# Substitutions in an antibody against ribosomal protein uL29

The target is large ribosomal subunit protein uL29 from a Candidatus Woesearchaeota archaeon.

Target sequence (its residues carry no prefix): MKKHQIKQMNSEQVEKKLFELRKELLRLNSQRASGTNIENPGAVKSIRKDIARMLTLKNNSLREVINKQ

Starting antibody Fv (heavy chain H: and light chain L:, each numbered sequentially): VH: QVQLQETGGGLVQPGGSMKISCVTSGFTFSDSRMSWVRQSPGKGLEWVAEIDSKDLDYTTYYAPSVKGRFTVSRDDSQNMVYLQMNNLRAEDTGIYYCAQRIPFLGLLDYWGQGTTVTVSS VL: DIVLTQTPLTLPVSPGQRATISCRASQSVKLFSINFLNWYQQKPGQPPKLLVHAASKLASGVPARFSGSGSGTDFTLTIHPVEPEDFATYYCQQSVKSRTTFGGGTKLEIK

Modelled complex:
């Protein structure tokens, strides 16, 4: 997903997407640990990037509220 | 200065149709999620419909009470959001507000003045 | 849907006194350690105006005599001291779900 798409998500959309991404990350990491074929070498990096962006959205929303003066 | 103004309300018979509009200014409309919220003495405030920005594919959402009868849409070039209301019922009577839904926190920060829709014989 | 129950329905109070308004949710509105419970003020002939978000954070320009508290399912809006301009109807809103819902309202009236 692109950064500007993530910035516009509501809390329920973020919750559902984080669940999906964390579940997929766990699956891919399990495949790597067992020596199973890696489907897409860049998938882990892409998933981690999207998770980080959603956590940033959460933190920025809290900060904007505190600094709204 | 942020401004939202609803227009197009009025009297309509049960089973009829009506389209209401909201014109906006003072914020980046094309990046904003927009909601319709109605208010009546019997039901108070009720979220009715919502449309995402272009970046979220203009996805639309509806309350069960209006799904299949109401259609929300927008025109980013004119900074307008619309609500097409079909097969209107007496319980659809109320003041209809447009409002900006804030990302993540989901609060309704800016509201219009509202337009009144009266569904009566 | 999450049902929000506000009490009391009507709250008579004199200027200078404390007003306390309750909002109870049918299920938790807490997600990501944030309470998605917001408070609005509405005066006759006007749209609702945001007062408090995330249970306790004042919106811009809202006087410090307003405060919000609570977590999970039980929330309170407190006005102390009540000023003449505060007589209005107050609504809570949950925004934890995309399908947002509102409480039934509490009318703050002059005693």

Nothing here was measured: all structures and binding effects are computational predictions.

## 1. L:L31V and L:S98N

L:L31 in CDR-L1 rests against S11 and E15, while L:S98 in CDR-L3 hydrogen-bonds to N10 and E12. Do L:L31V and L:S98N give the target a stronger partner than the starting design?

No, the prediction is a weaker one, so the starting design remains the incumbent, our best so far. Valine reaches E15 but not S11, and asparagine holds E12 only through its backbone. H:S53 and H:D55 also lose their hydrogen bonds to Q8. Either substitution could be responsible.

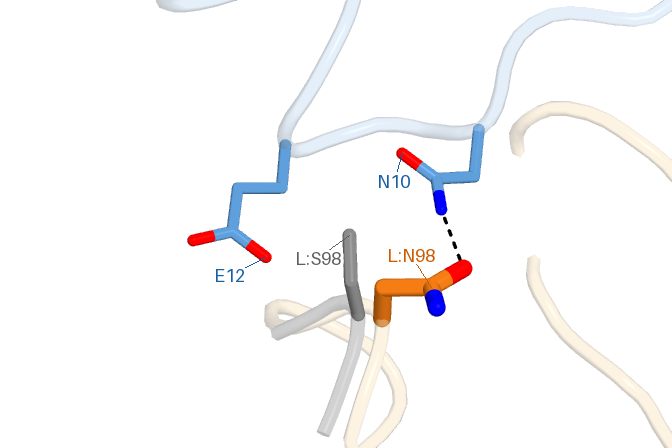
L:S98N beside N10 and E12, with the old side chain gray, the new one orange and target residues blue. Each close-up shows one of several predicted models, with close polar atoms joined by dashes; some don't hold up in repeat predictions, and the text doesn't count them.

## 2. H:L56I and L:K57H

H:L56 in CDR-H2 lies against Q5 and Q8, and L:K57 in CDR-L2 just grazes V65. Do H:L56I and L:K57H improve complementarity?

No, predicted binding worsens. Isoleucine keeps Q8 but loses Q5, and histidine only brushes V65 and Q69. The bonds from H:S53 and H:D55 to Q8 disappear again. Isoleucine branches closer to the backbone, which may unsettle CDR-H2, though it is not tested alone.

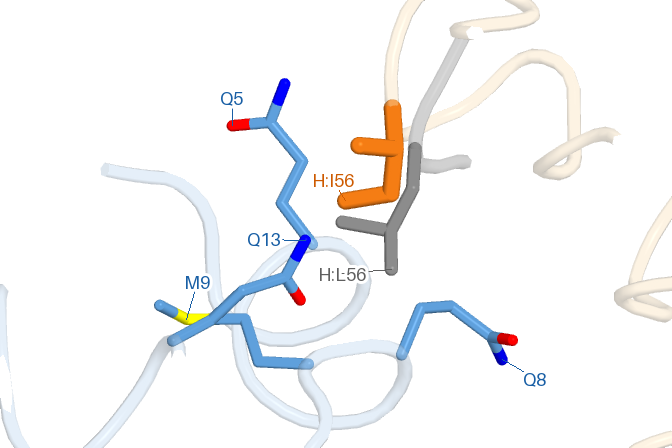
H:L56I with Q5, Q8, M9 and Q13.

## 3. H:F104Y

H:F104 in CDR-H3 nestles among S11, V14, L57, K58 and S61, and its backbone hydrogen-bonds to those of M9 and S11. Would we expect H:F104Y to raise or lower binding?

Lower it, most likely by a lot. The candidate cannot be placed reliably on the target, leaving no new contacts to inspect. Only a hydroxyl has been added, so we can infer that this site between helices lacks either room or a bonding partner for it.

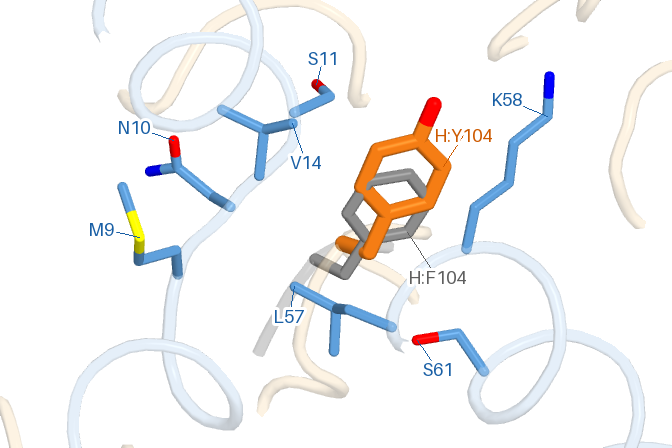
H:F104Y with M9, N10, S11, V14, L57, K58 and S61.

## 4. L:K57V

Return to L:K57, at the edge of V65. What happens to affinity with L:K57V?

Predicted affinity rises, and this candidate becomes the incumbent. Valine settles against V65 and K68. Nearby, L:A54 meets V65 as L:H53 leaves it, and L:S56 gains a hydrogen bond to Q69. A compact nonpolar side chain probably suits this helix surface, and removing a positive charge near K68 may also help.

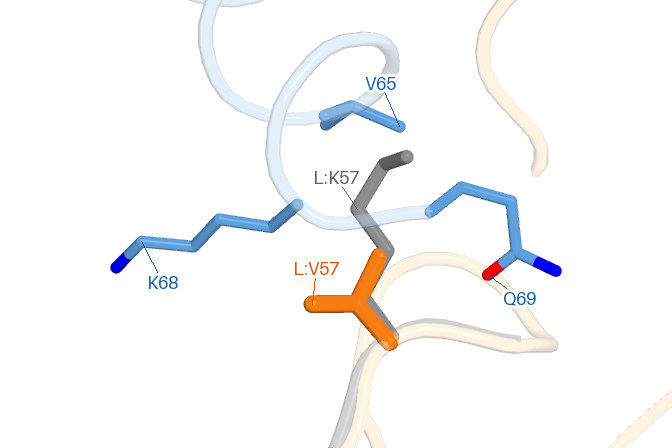
L:K57V near V65, K68 and Q69, with the old binder laid onto the new pose.

## 5. L:F32K and L:V57Y

L:F32 in CDR-L1 covers V14, E15, L18 and K58, while L:V57 touches V65 and K68. Do L:F32K and L:V57Y make a stronger partner?

No, a far weaker one is predicted, and no dependable pose emerges. Lysine would put a charge against nonpolar V14 and L18 and beside the positive K58. Tyrosine may also crowd the space valine fills. We cannot divide the blame.

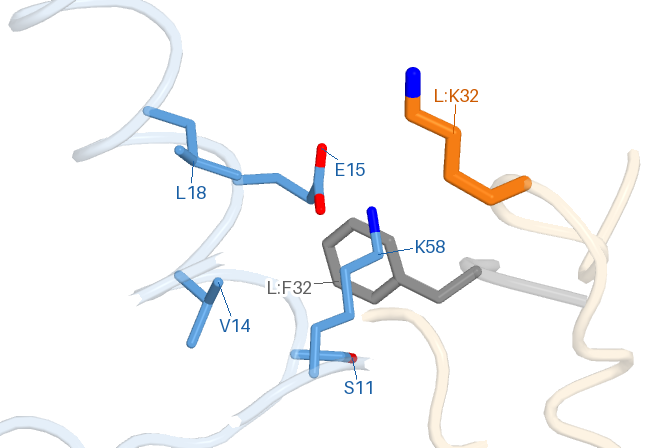
L:F32K with S11, V14, E15, L18 and K58.

## 6. H:D55G and H:P103N

H:D55 in CDR-H2 hydrogen-bonds to the target's H4 and Q8 and, through its backbone, to Q5. H:P103 in CDR-H3 leans on Q8. Do H:D55G and H:P103N improve the fit?

Yes, modelled binding improves, and both carry forward. Glycine bonds to Q5 and Q8 through its backbone, and asparagine keeps the contact with Q8. H:D31 gains a hydrogen bond to Q8, although H:F104 loses its bond to M9. Freer backbones may let both loops settle around Q8.

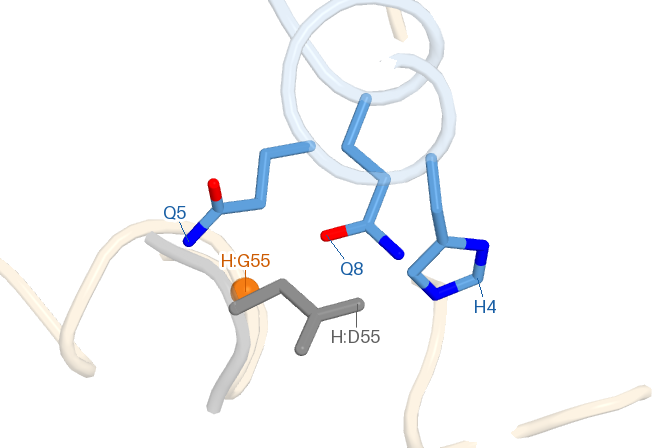
H:D55G with the target's H4, Q5 and Q8.

## 7. H:L107N and L:F36H

H:L107 in CDR-H3 has no lasting target contact, and L:F36 in CDR-L1 sits against S11. Should H:L107N and L:F36H raise or lower binding?

Raise it, the prediction says, so both join the incumbent. Asparagine stays clear of the target and histidine only skims S11. Elsewhere, H:L105 meets V65 and L:K97 forms a salt bridge with E12, while L:V96 loses its backbone bond to S11. Any benefit therefore seems indirect, perhaps through shifted loops.

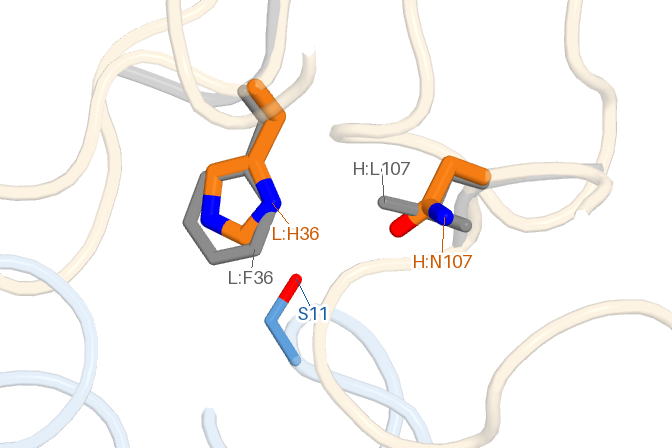
L:F36H and H:L107N, with the target's S11.

## 8. H:F104V and L:V57Q

H:F104 still fills its site by V14 and L57, and L:V57 now rests on K68. What do H:F104V and L:V57Q do to affinity?

Computed affinity falls. Valine abandons S11, V14 and L57 for S61, L62 and V65, with a backbone bond to K58. Glutamine touches I66 instead of K68, and L:S56 loses Q69. Valine is probably too small to replace the ring, though glutamine may share the cost.

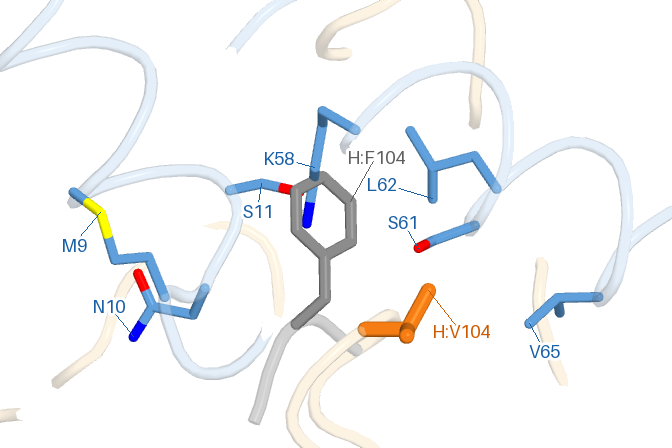
H:F104V with M9, N10, S11, K58, S61, L62 and V65.

## 9. L:F32W and L:I34L

In CDR-L1, L:F32 spans S11, V14, E15, L18 and K58, while L:I34 lines S61, L62 and V65. Do L:F32W and L:I34L offer the target a stronger partner?

No, a weaker one, as modelled. Tryptophan trades L18 for L62, and leucine loses S61. Although H:N103 gains a backbone bond to N10, H:F104 slips from V14 and L57 toward L62. The reshaped light-chain loop may be displacing that ring.

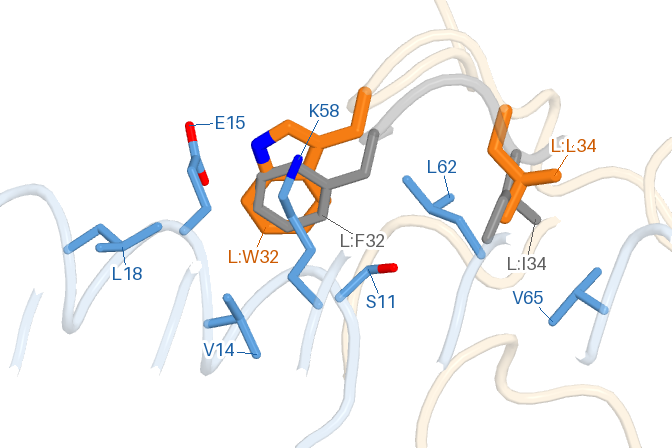
L:F32W and L:I34L with S11, V14, E15, L18, K58, L62 and V65.

## 10. H:G55S and L:S98Y

The H:G55 backbone bonds to Q5 and Q8, and L:S98 bonds to N10 and E12. Is complementarity better with H:G55S and L:S98Y?

No, binding is predicted to worsen. The new serine still engages Q5 and Q8, but tyrosine retains only the backbone bond to E12, and the L:K97 salt bridge disappears. As with asparagine in candidate 1, a larger residue seems unable to reproduce the bonding of L:S98, though neither is tested alone.

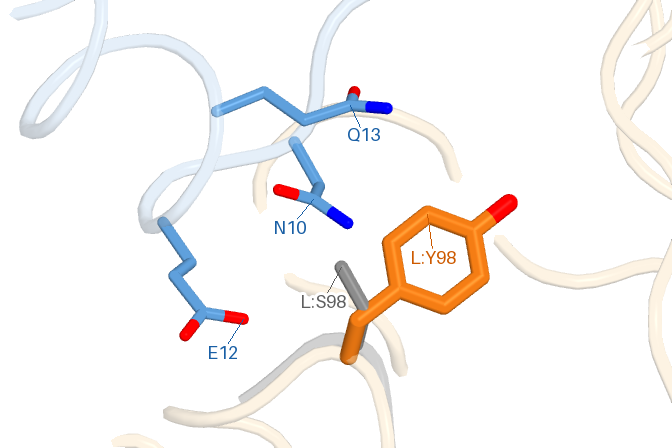
L:S98Y with N10, E12 and Q13.

## 11. H:F104S and L:K97N

H:F104 sits between the helices, and L:K97 in CDR-L3 pairs with E12. Which way would H:F104S and L:K97N move binding?

Sharply down, most likely, and the pose becomes too uncertain to read. Serine cannot supply the ring's nonpolar bulk, and neutral asparagine cannot form a salt bridge. Either loss could matter, but every replacement tried for H:F104 points toward a need for phenylalanine.

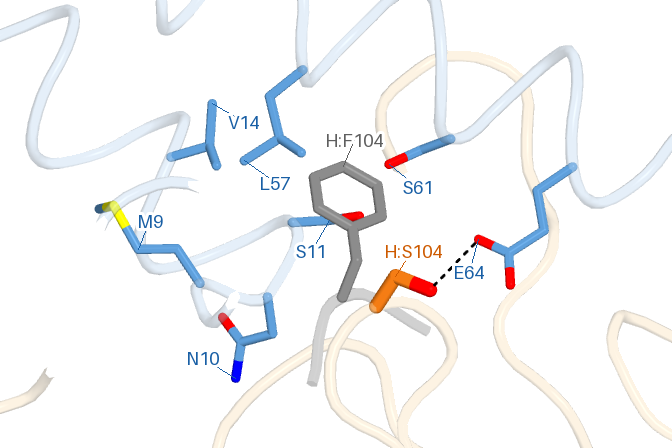
H:F104S with M9, N10, S11, V14, L57, S61 and E64.

## 12. H:N103Q and L:L31K

H:N103 touches Q8, and L:L31 lies against S11 and E15. How does affinity respond to H:N103Q and L:L31K?

Predicted affinity falls. Glutamine keeps Q8, and lysine makes a salt bridge with E15. However, lysine loses S11, and the bridge from L:K97 to E12 breaks. A new charge pair evidently need not repay the contacts lost around it.

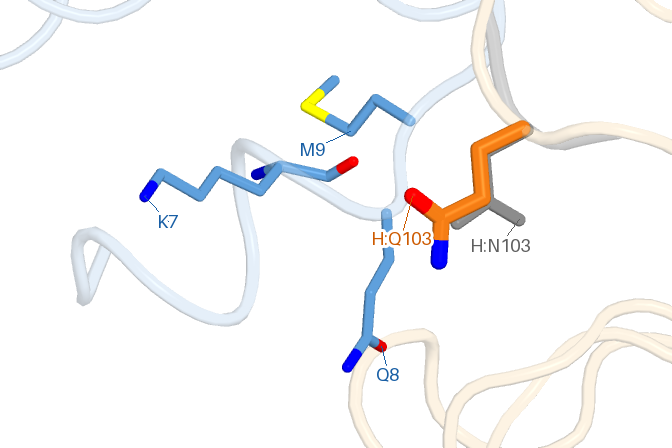
H:N103Q with K7, Q8 and M9.

## 13. H:R33K and H:I102G

H:R33 in CDR-H1 touches N10 and hydrogen-bonds to Q13 and the Q8 backbone. H:I102 in CDR-H3 makes no persistent target contact. Do H:R33K and H:I102G yield a stronger partner?

Yes, by prediction, and this candidate becomes the incumbent. Lysine preserves arginine's contacts, and glycine remains off the target, so the contacts do not explain the gain. Glycine might ease CDR-H3 into position, but that is conjecture.

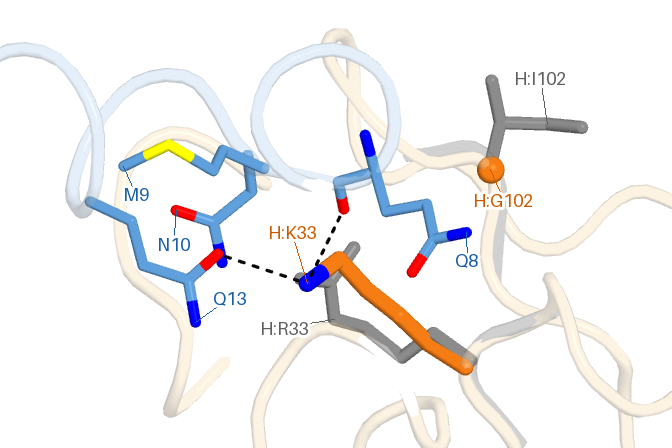
H:R33K and H:I102G with Q8, M9, N10 and Q13.

## 14. H:S53I and L:F32W

H:S53 in CDR-H2 hydrogen-bonds to Q8, and L:F32 covers its patch around V14 and L18. Do H:S53I and L:F32W improve complementarity?

No, computed binding worsens. Tryptophan keeps the patch and adds hydrogen bonding to S11, while isoleucine touches Q8 without bonding. H:N103 gains a bond to Q8, but H:D31 loses its own, H:K33 leaves N10, and H:G55 loses Q5. Disruption of this polar network is a plausible cause, though tryptophan also appears in the unsuccessful candidate 9.

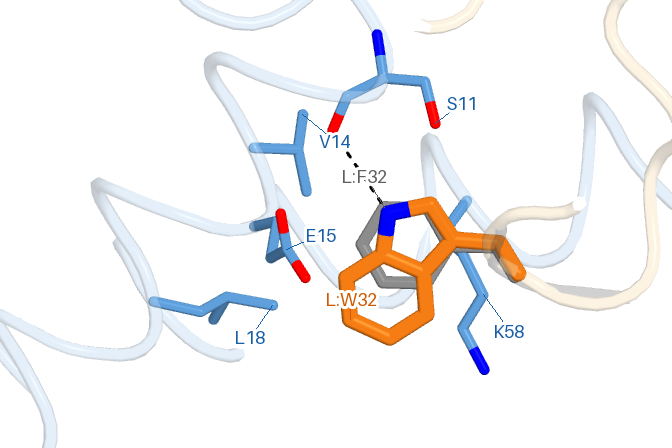
L:F32W with S11, V14, E15, L18 and K58.

## 15. L:F32G and L:K97R

L:F32 lies across S11, V14, E15, L18 and K58, and L:K97 bridges to E12. Would L:F32G and L:K97R be expected to raise or lower binding?

Lower it, most likely. Glycine makes no stable contact, and L:H36 loses S11. Arginine touches E12 but forms no salt bridge, despite its charge. Uncovering the nonpolar patch probably contributes, although the substitutions are not separated.

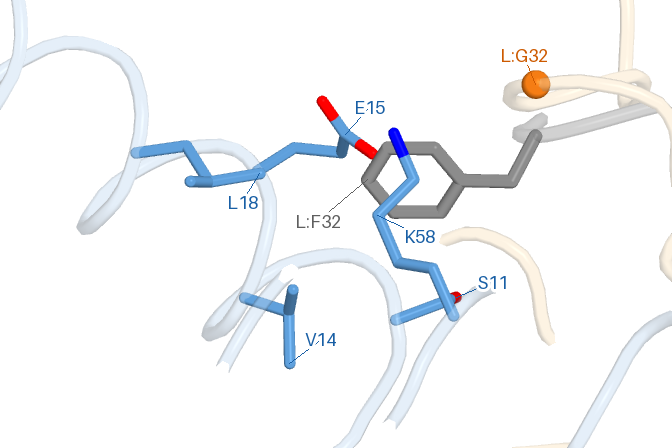
L:F32G with S11, V14, E15, L18 and K58.

## What this target wants

Candidate 13 is the best overall, predicted to bind far better than the start, with a confidently modelled interface. It carries H:R33K, H:D55G, H:I102G, H:P103N, H:L107N, L:F36H and L:K57V.

Final sequence: VH: QVQLQETGGGLVQPGGSMKISCVTSGFTFSDSKMSWVRQSPGKGLEWVAEIDSKGLDYTTYYAPSVKGRFTVSRDDSQNMVYLQMNNLRAEDTGIYYCAQRGNFLGNLDYWGQGTTVTVSS VL: DIVLTQTPLTLPVSPGQRATISCRASQSVKLFSINHLNWYQQKPGQPPKLLVHAASVLASGVPARFSGSGSGTDFTLTIHPVEPEDFATYYCQQSVKSRTTFGGGTKLEIK

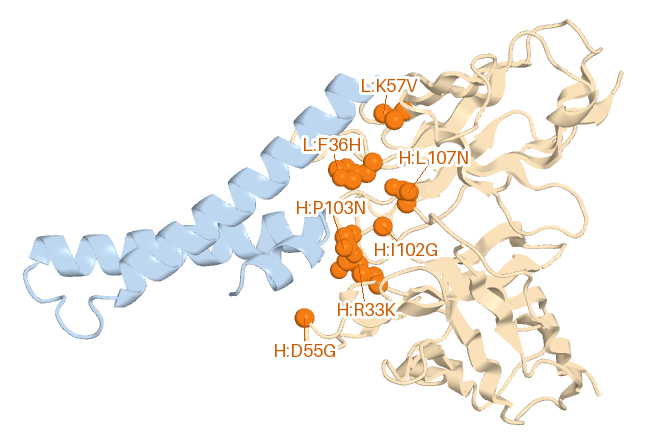
The final complex, with the target pale blue, the binder pale orange and side chains that differ from the start as orange spheres.

The predictions favor phenylalanine at H:104, between V14 and L57, and at L:32, over V14 and L18. The evidence is cleanest for H:F104, where even an added hydroxyl is costly. Along the helix bearing L62, V65 and K68, they favor aliphatic side chains: L:I34, H:L105 and especially L:V57, the only gain traced to a single substitution.

Around Q5, Q8 and Q13, the favored design offers hydrogen bonds from H:D31, H:K33, H:S53 and the H:G55 backbone. It meets N10 and E12 with the small hydroxyl side chain of L:S98, pairs L:K97 with E12, and keeps L:L31 against S11 and E15.

The predictions argue against resizing either phenylalanine or making it polar, enlarging L:S98, and trading established hydrogen bonds or the E12 salt bridge for new contacts. Most of these cautions come from paired substitutions, so they are less certain for any one position.